The target was 7,8-dihydroneopterin aldolase from Actinomycetota.

Target sequence: MSGVADRIALTGLRARGFHGVFPEERRDGQDFVTDVVVHLDVAPAAATDDLSLTVNYAEVAGAVLEVVTGEPVDLIETVAERIARSVLDSQPVAAAVDVTVHKPGAPIEADFADVAVTVSRSRP

Starting minibinder: SLEFVKFFREFFDRFSGKKYMEKVRKAVKKLLDYLENEENFRKFHEDLKKDPKKAFLKYASLFEDIDEEEVEDEARRMGQFMYNMMEFLERRR

Modelled complex:
């Protein structure tokens, strides 16, 4: 299990999207905040200072932004799943990815101020 | 601006373009060439900030014969995607 102990994180990526079950969510949109943790072994890249052997942060951000601004879906579970698949597809060095998607627009005075889901996926 | 254009072109060609209609793909490629000019980029960026769908349609129509009703959903998605990517690259600094 586990020769892969290292990770690279892109945290707090905020973007507007239209996901949700309610008409006002689909019409008006809201901010989603995404955290992505990519699991990999960074040693080869570090040993050779070779950018091609590590994660491309801008491409990970691109994958997140495309899904968040893309075709609306009902569940943030689906958003997180699609981001995870896109990251694994675009970053061959990644052994696994954890994606957390937040909906921070809920009222602070409620029982919760934020709803989030985390999915973890690895290569088949 | 040039950083955005280079990155978006490569990302779009490799990962995103197949998800879009041919007319939209062609419009994006021509729009990216247009955005290599700093003044054009600045104007487009400001228009995207106001209304991403309307901005994409406005500029795409300069380069391709666009039926706005046919591409409305893809224009909204592309406009929002471009704007969010521009903001990400600027804030990373």
């Amino acid at each position: 299990m586990s020769g892969v102990a290292d990770r690279i994180a892109l945290t707090g990526l905020r973007a507007r999207g239209f996901h949700g079950v309610f008409p006002e969510e689909r019409r008006d949109g809201q901010d989603f905040v995404t955290d992505v943790v990519v699991h990999l072994d960074v040693a080869p890249a570090a040993a050779t200072d070779d950018l091609s052997l590590t994660v491309n942060y801008a491409e990970v951000a691109g994958a997140v932004l495309e899904v968040v601004t893309g075709e609306p879906v009902d569940l943030i579970e689906t958003v997180a799943e699609r981001i995870a698949r896109s990251v694994l597809d675009s970053q061959p060095v990644a052994a696994a990815v954890d994606v957390t998607v937040h909906k921070p627009g809920a009222p602070i005075e409620a029982d919760f101020a934020d709803v989030a889901v985390t999915v973890s996926r690895s290569r088949p | 601006s040039l950083e955005f254009v280079k990155f978006f072109r490569e990302f779009f060609d490799r990962f995103s373009g197949k998800k879009y209609m041919e007319k939209v793909r062609k419009a994006v490629k021509k729009l990216l060439d247009y955005l290599e000019n700093e003044e054009n980029f600045r104007k487009f960026h400001e228009d995207l900030k106001k209304d991403p769908k309307k901005a994409f349609l406005k500029y795409a129509s300069l380069f391709e014969d666009i039926d706005e009703e046919e591409v409305e959903d893809e224009a909204r998605r592309m406009g929002q995607f471009m704007y969010n990517m521009m903001e990400f690259l600027e804030r990373r600094r």

All structures and binding effects here are model predictions, and experiments might show otherwise.

## Trial 1: positions 84 and 85

The binder mutations N84F and M85I brought a large predicted loss against the starting design, which remained the baseline. Asn84 and Met85, in the binder's fifth helix, had both rested against target Leu65. The variant could not be placed reliably, so its contacts were unknown. A bulky ring and a stiffer, branched side chain may have fitted poorly there.

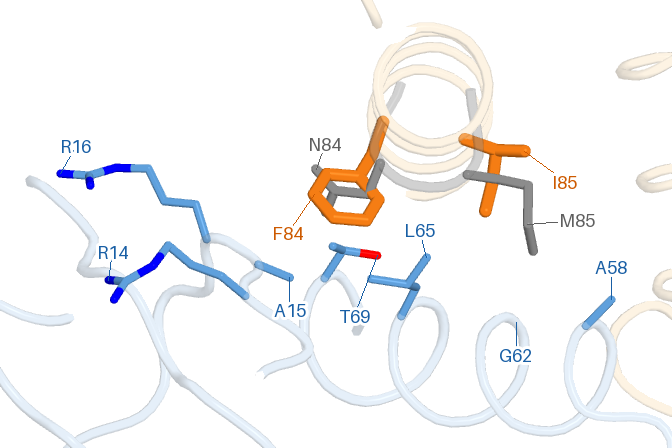
N84F and M85I near target Arg16 and Leu65, with old side chains gray, new ones orange and target residues blue. Here and below, any dashes link polar atoms that lie close in one sampled model; only those that persist from model to model count as bonds in the text.

## Trial 2: positions 76 and 81

With R76K and F81L, the binder was predicted to bind more tightly, and this variant became the baseline. Arg76 had only grazed the target, whereas Lys76 lay against target Phe18 and hydrogen-bonded to the backbone of Arg26 and Arg27. Lysine suits such a site, offering a hydrocarbon stem to the ring and an amino group to backbone carbonyls.

Leu81 kept target Leu65 but gave up Glu66. Binder Gln80 gained target Arg16 and Phe18, while the first helix lost some contact with Glu59 and its Ser16 hydrogen bond to Glu66. Either mutation could have driven this rearrangement.

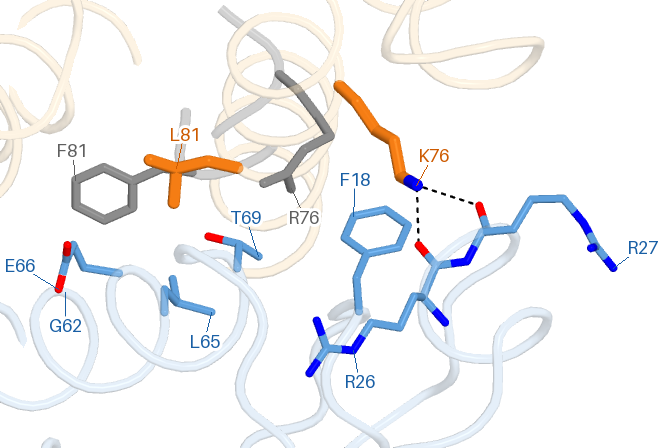
R76K and F81L with target Phe18, Arg26, Arg27, Leu65 and Glu66.

## Trial 3: positions 76 and 80

K76E and Q80E were predicted to bind far more weakly and were discarded. No dependable pose emerged. Glutamate cannot donate the hydrogen bonds that Lys76 had made, and two negative charges may have been unwelcome beside target Phe18, despite the arginines nearby.

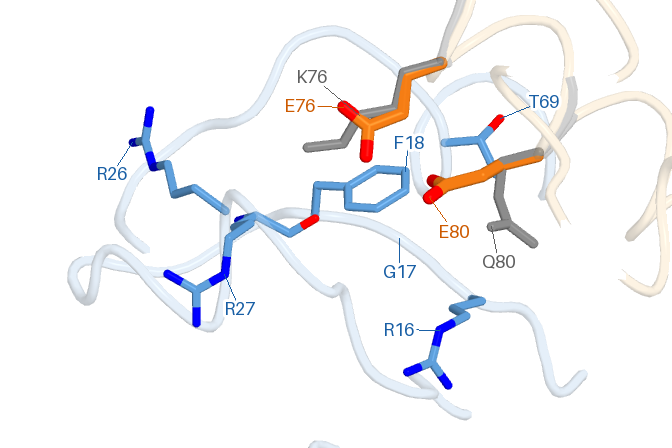
K76E and Q80E laid onto the earlier design's pose, near target Arg16, Phe18, Arg26 and Arg27.

## Trial 4: positions 19 and 88

A large predicted loss followed K19R and F88D, leaving the baseline unchanged. Binder Lys19 had formed a salt bridge with target Glu66, and Phe88 had covered target Leu13, Ala61 and Leu65. The variant's placement was uncertain. Arginine preserved the charge, so aspartate on a hydrophobic patch was the likelier cause.

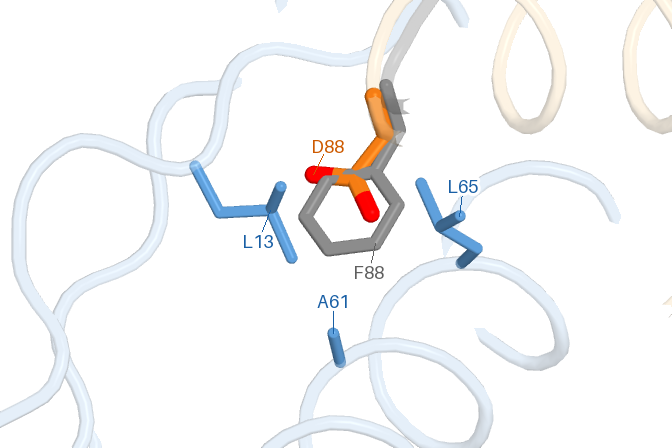
F88D beside target Leu13, Ala61 and Leu65.

## Trial 5: positions 80 and 88

Q80A and F88L were set aside after a large predicted loss, with no reliable pose. Alanine probably could not reach target Arg16 and Phe18 as Gln80 had. Leucine kept position 88 hydrophobic but offered less surface than the ring, and either reduction could have mattered.

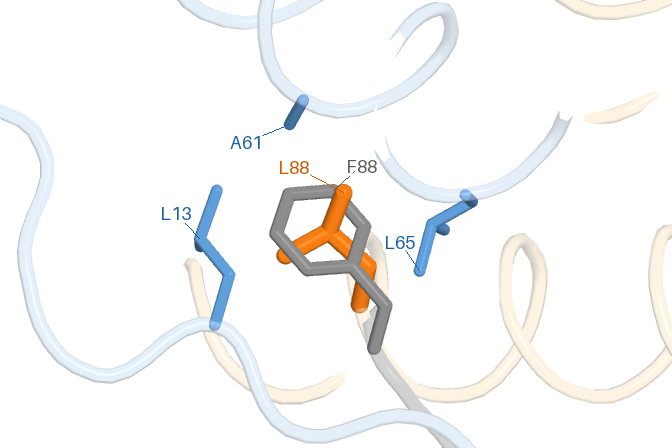
F88L beside target Leu13, Ala61 and Leu65.

## Trial 6: positions 19 and 81

The variant carrying K19I and L81F was predicted to bind more weakly and was not kept. Its position on the target was unresolved. Isoleucine could not sustain the salt bridge to target Glu66, a plausible cost. Phenylalanine at 81 had been accommodated in the starting design, although leucine may have fitted target Leu65 better.

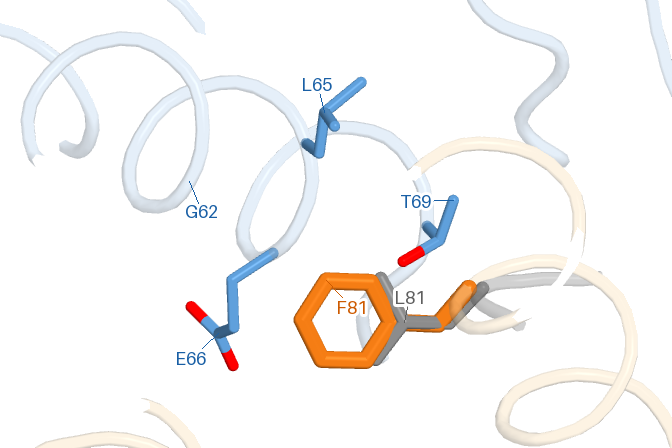
L81F near target Leu65, Glu66 and Thr69.

## Trial 7: positions 15 and 81

F15L with L81W gave a predicted loss, so the baseline stood. Binder Phe15 had touched target Ser90, and Leu81 had met Leu65. Without a trustworthy pose, shortened reach at 15 could not be distinguished from crowding by tryptophan at 81.

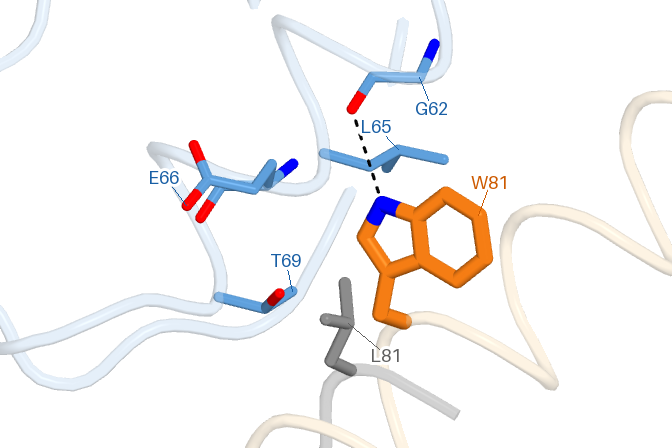
L81W near target Leu65, Glu66 and Thr69.

## Trial 8: positions 16 and 77

After S16I and R77Q, the binder was predicted to bind much more weakly, and both mutations were dropped. Ser16 had only brushed target Glu66, while Arg77 had lain along the target loop at Gly70 and Glu71. No clear pose was found. Isoleucine may have been too bulky, and glutamine removed a positive charge beside an acidic residue.

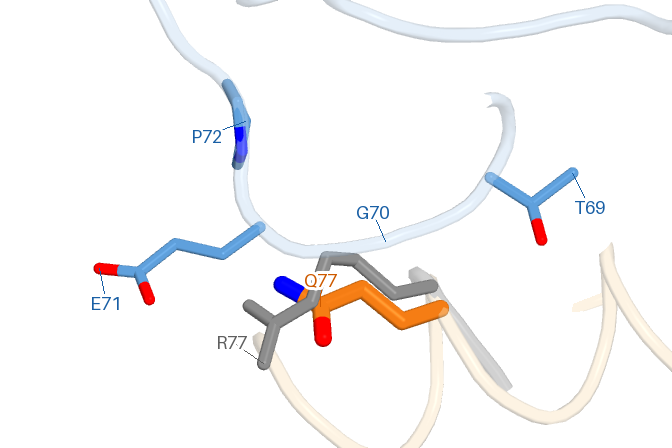
R77Q by target Thr69, Gly70, Glu71 and Pro72.

## Trial 9: positions 76 and 92

K76V and R92Y produced a predicted loss and were not adopted. Val76 still touched target Phe18 but could not hydrogen-bond to Arg26 and Arg27. Tyr92 skimmed target Tyr57, where Arg92 had made no lasting contact.

Binder Asn84 also lost a backbone hydrogen bond to target Arg16, and Phe88 exchanged target Leu13 for Ala58. A new salt bridge from binder Arg77 to target Glu71 apparently did not compensate, suggesting that the lost hydrogen bonds mattered.

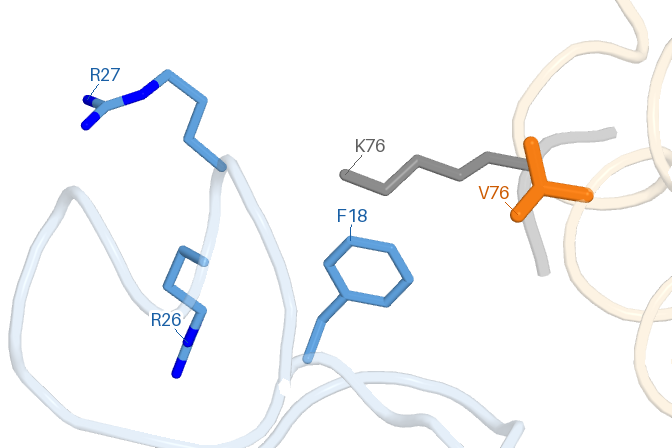
K76V with target Phe18, Arg26 and Arg27.

## Trial 10: positions 10 and 11

E10F and F11V brought a large predicted gain and formed the new baseline. Glu10, in the binder's first helix, had made no stable contact, and in the starting design it had sat near the like-charged target Glu59. Phe10 instead leaned against that residue. Val11 kept target Gly62 while giving up Glu66.

Binder Phe7 now reached target Leu65, and Phe15 reached Gly62 and Ala63. Glycine leaves a helix surface exposed, so the smaller valine may have let the two helices settle closer. Removing the negative charge could also have helped, and the two effects were not separated.

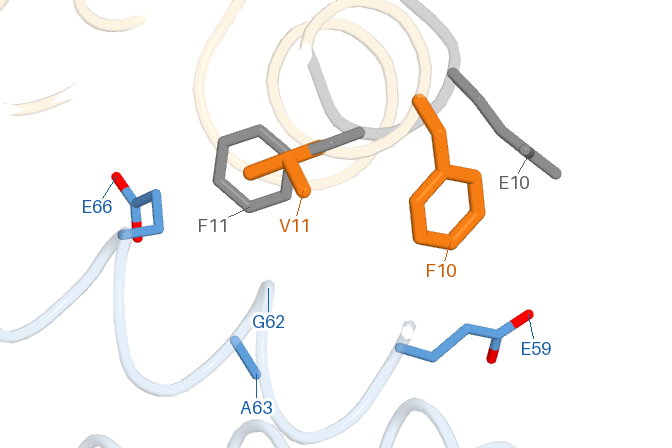
E10F and F11V against target Glu59, Gly62, Ala63 and Glu66.

## Trial 11: positions 7 and 88

With F7I and F88S, the binder was predicted to bind far more weakly, and the baseline was retained. The variant had no credible pose. Both lost rings had touched target Leu65, with Phe7 also meeting Ala58 and Phe88 meeting Leu13 and Ala61. Small, polar serine seemed especially ill suited to covering this hydrophobic surface.

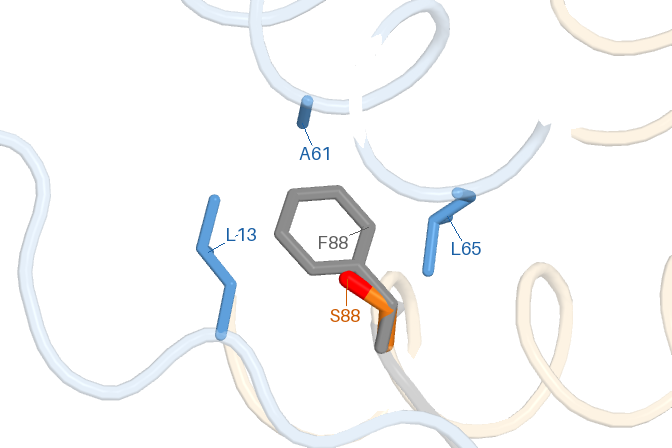
F88S beside target Leu13, Ala61 and Leu65.

## Trial 12: positions 76 and 81

K76Q and L81M led to a large predicted loss and were rejected. Gln76, like valine earlier, kept target Phe18 without the backbone hydrogen bonds, so being polar was apparently not enough. Leu81 had touched target Leu65 and Thr69, whereas Met81 met Glu66 and Thr69, trading a hydrophobic partner for a charged one.

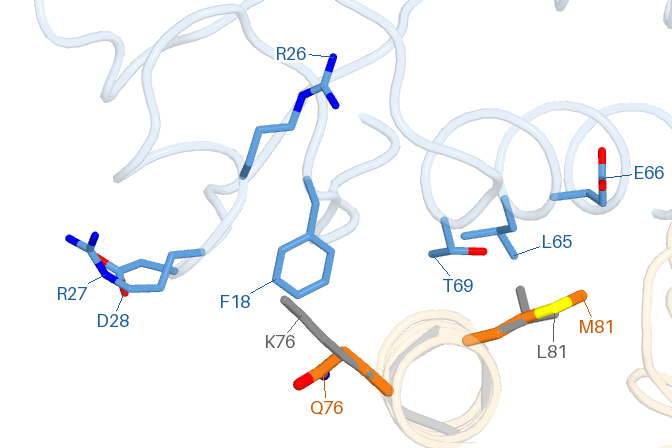
K76Q and L81M with target Phe18, Arg26, Arg27, Leu65, Glu66 and Thr69.

## Trial 13: positions 7 and 77

The F7L and R77Q variant was predicted to bind more weakly and did not replace the baseline. Leu7 retained target Ala58 but lost Leu65, and Gln77 only grazed the loop that arginine had lain along. Binder Val11 gained target Glu66, but Phe15 left Gly62 and Ser90, and binder Arg14 lost a hydrogen bond to the Ser90 backbone. The shorter side chains may have loosened both helices' fit.

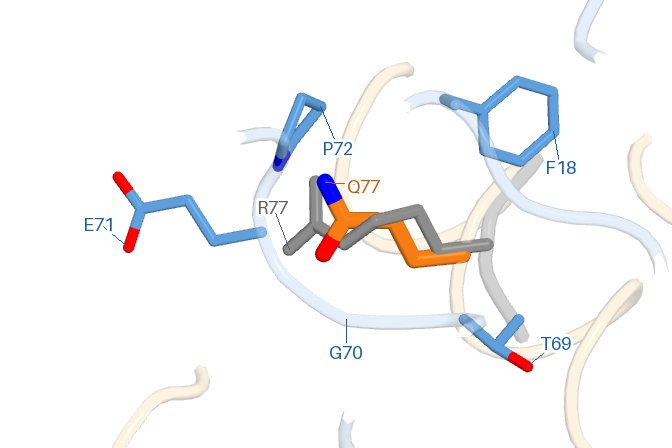
R77Q by target Thr69, Gly70, Glu71 and Pro72.

## Trial 14: positions 7 and 16

A predicted gain came with F7Y and S16A, and both passed into the baseline. Tyr7 kept the contact with target Ala58 and gave up Leu65, but added hydrogen bonds to the backbone of Ala58 and Gly62. Binder Phe15 also gained target Glu59. Ala16, like serine, scarcely touched target Glu66. The tyrosine hydroxyl was the more evident explanation, although alanine may have stabilized the binder's helix.

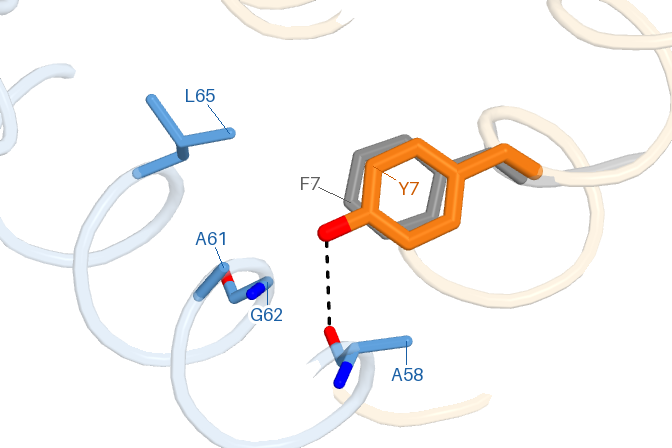
F7Y against target Ala58, Ala61, Gly62 and Leu65.

## Trial 15: positions 10 and 14

F10K and R14Q left predicted binding about the same, and the baseline was kept. Lys10 preserved the contact with target Glu59 and added a salt bridge, while binder position 14 remained peripheral. Position 10 therefore seemed not to need a ring, though opposing effects of the two mutations could have cancelled.

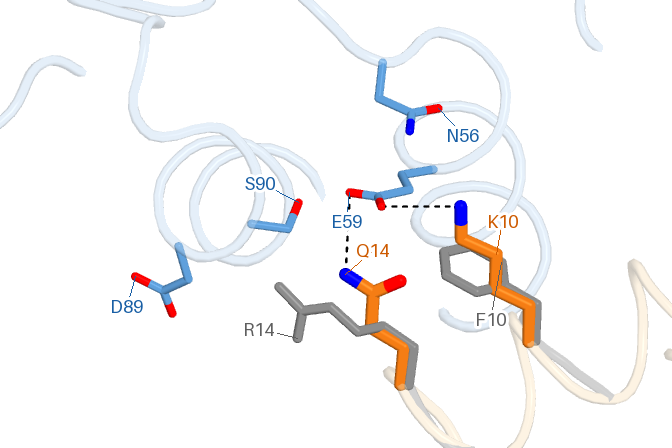
F10K and R14Q near target Glu59, Asp89 and Ser90.

## Trial 16: positions 11 and 84

V11I and N84K were discarded after a large predicted loss, and no convincing pose was obtained. Val11 had sat against target Gly62, where a larger side chain may have hindered close approach. Asn84 had touched target Ala15 and hydrogen-bonded to the Arg16 backbone. Lysine may have been too long for that geometry, and it added positive charge near a target arginine.

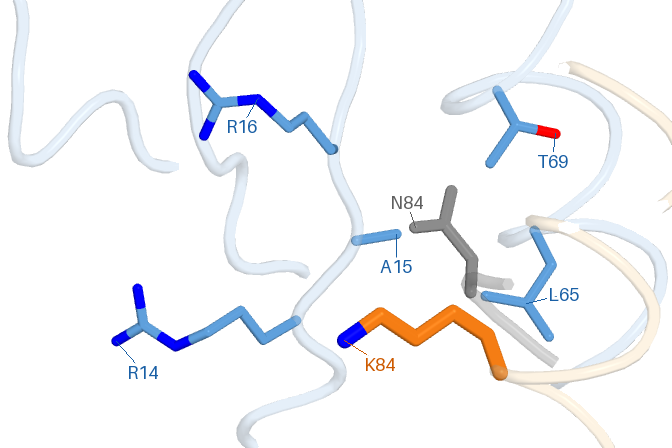
N84K near target Arg14, Ala15 and Arg16.

## Trial 17: positions 16 and 81

With A16T and L81T, the design was predicted to bind much more weakly, and neither was kept. The variant could not be positioned with confidence. Threonine at 81 offered less hydrophobic surface to target Leu65 and Thr69, and both threonines may have destabilized their helices.

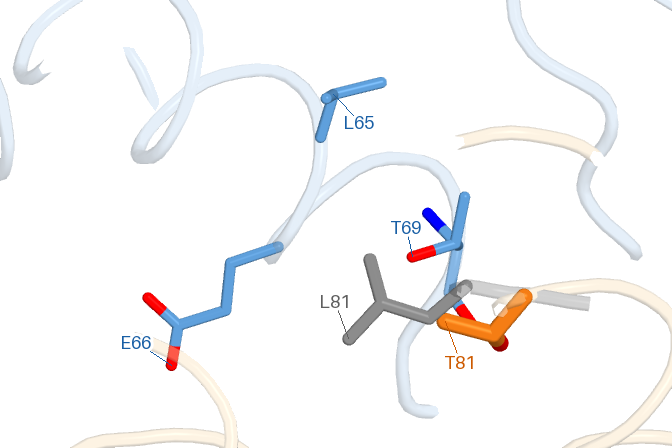
L81T near target Leu65, Glu66 and Thr69.

## What the predictions favored

The best design came from trial 14 and carried F7Y, E10F, F11V, S16A, R76K and F81L. It had a confidently modelled interface and was predicted to bind far more tightly than the start.

Final sequence: SLEFVKYFRFVFDRFAGKKYMEKVRKAVKKLLDYLENEENFRKFHEDLKKDPKKAFLKYASLFEDIDEEEVEDEAKRMGQLMYNMMEFLERRR

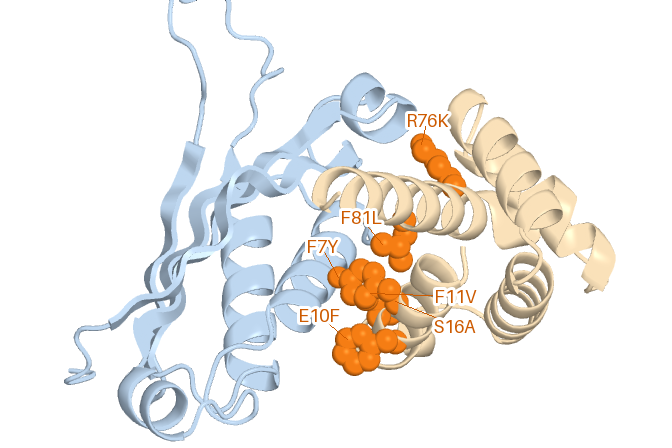
The final complex, with the target pale blue, the binder pale orange and side chains that differ from the start as orange spheres.

Because mutations came in pairs, preferences at single positions remained inferences. In the binder's first helix, the predictions favored tyrosine at 7 for backbone hydrogen bonds, compact valine at 11 against target Gly62, and phenylalanine at 15 spread along the target helix. Position 10 accepted phenylalanine or lysine beside target Glu59, position 16 did best when small, and Lys19 paired with target Glu66.

In the fifth helix, they favored Lys76 and Asn84 for bonding to target backbone, Gln80 against target Arg16 and Phe18, and Arg77 along Gly70 and Glu71. Hydrophobic Leu81, Met85 and Phe88 gathered around target Leu65. The changes to avoid were acidic residues at 10, 76 or 80, added bulk at 11, 16, 81 or 84, and loss of the lysine at 76 or the ring at 88.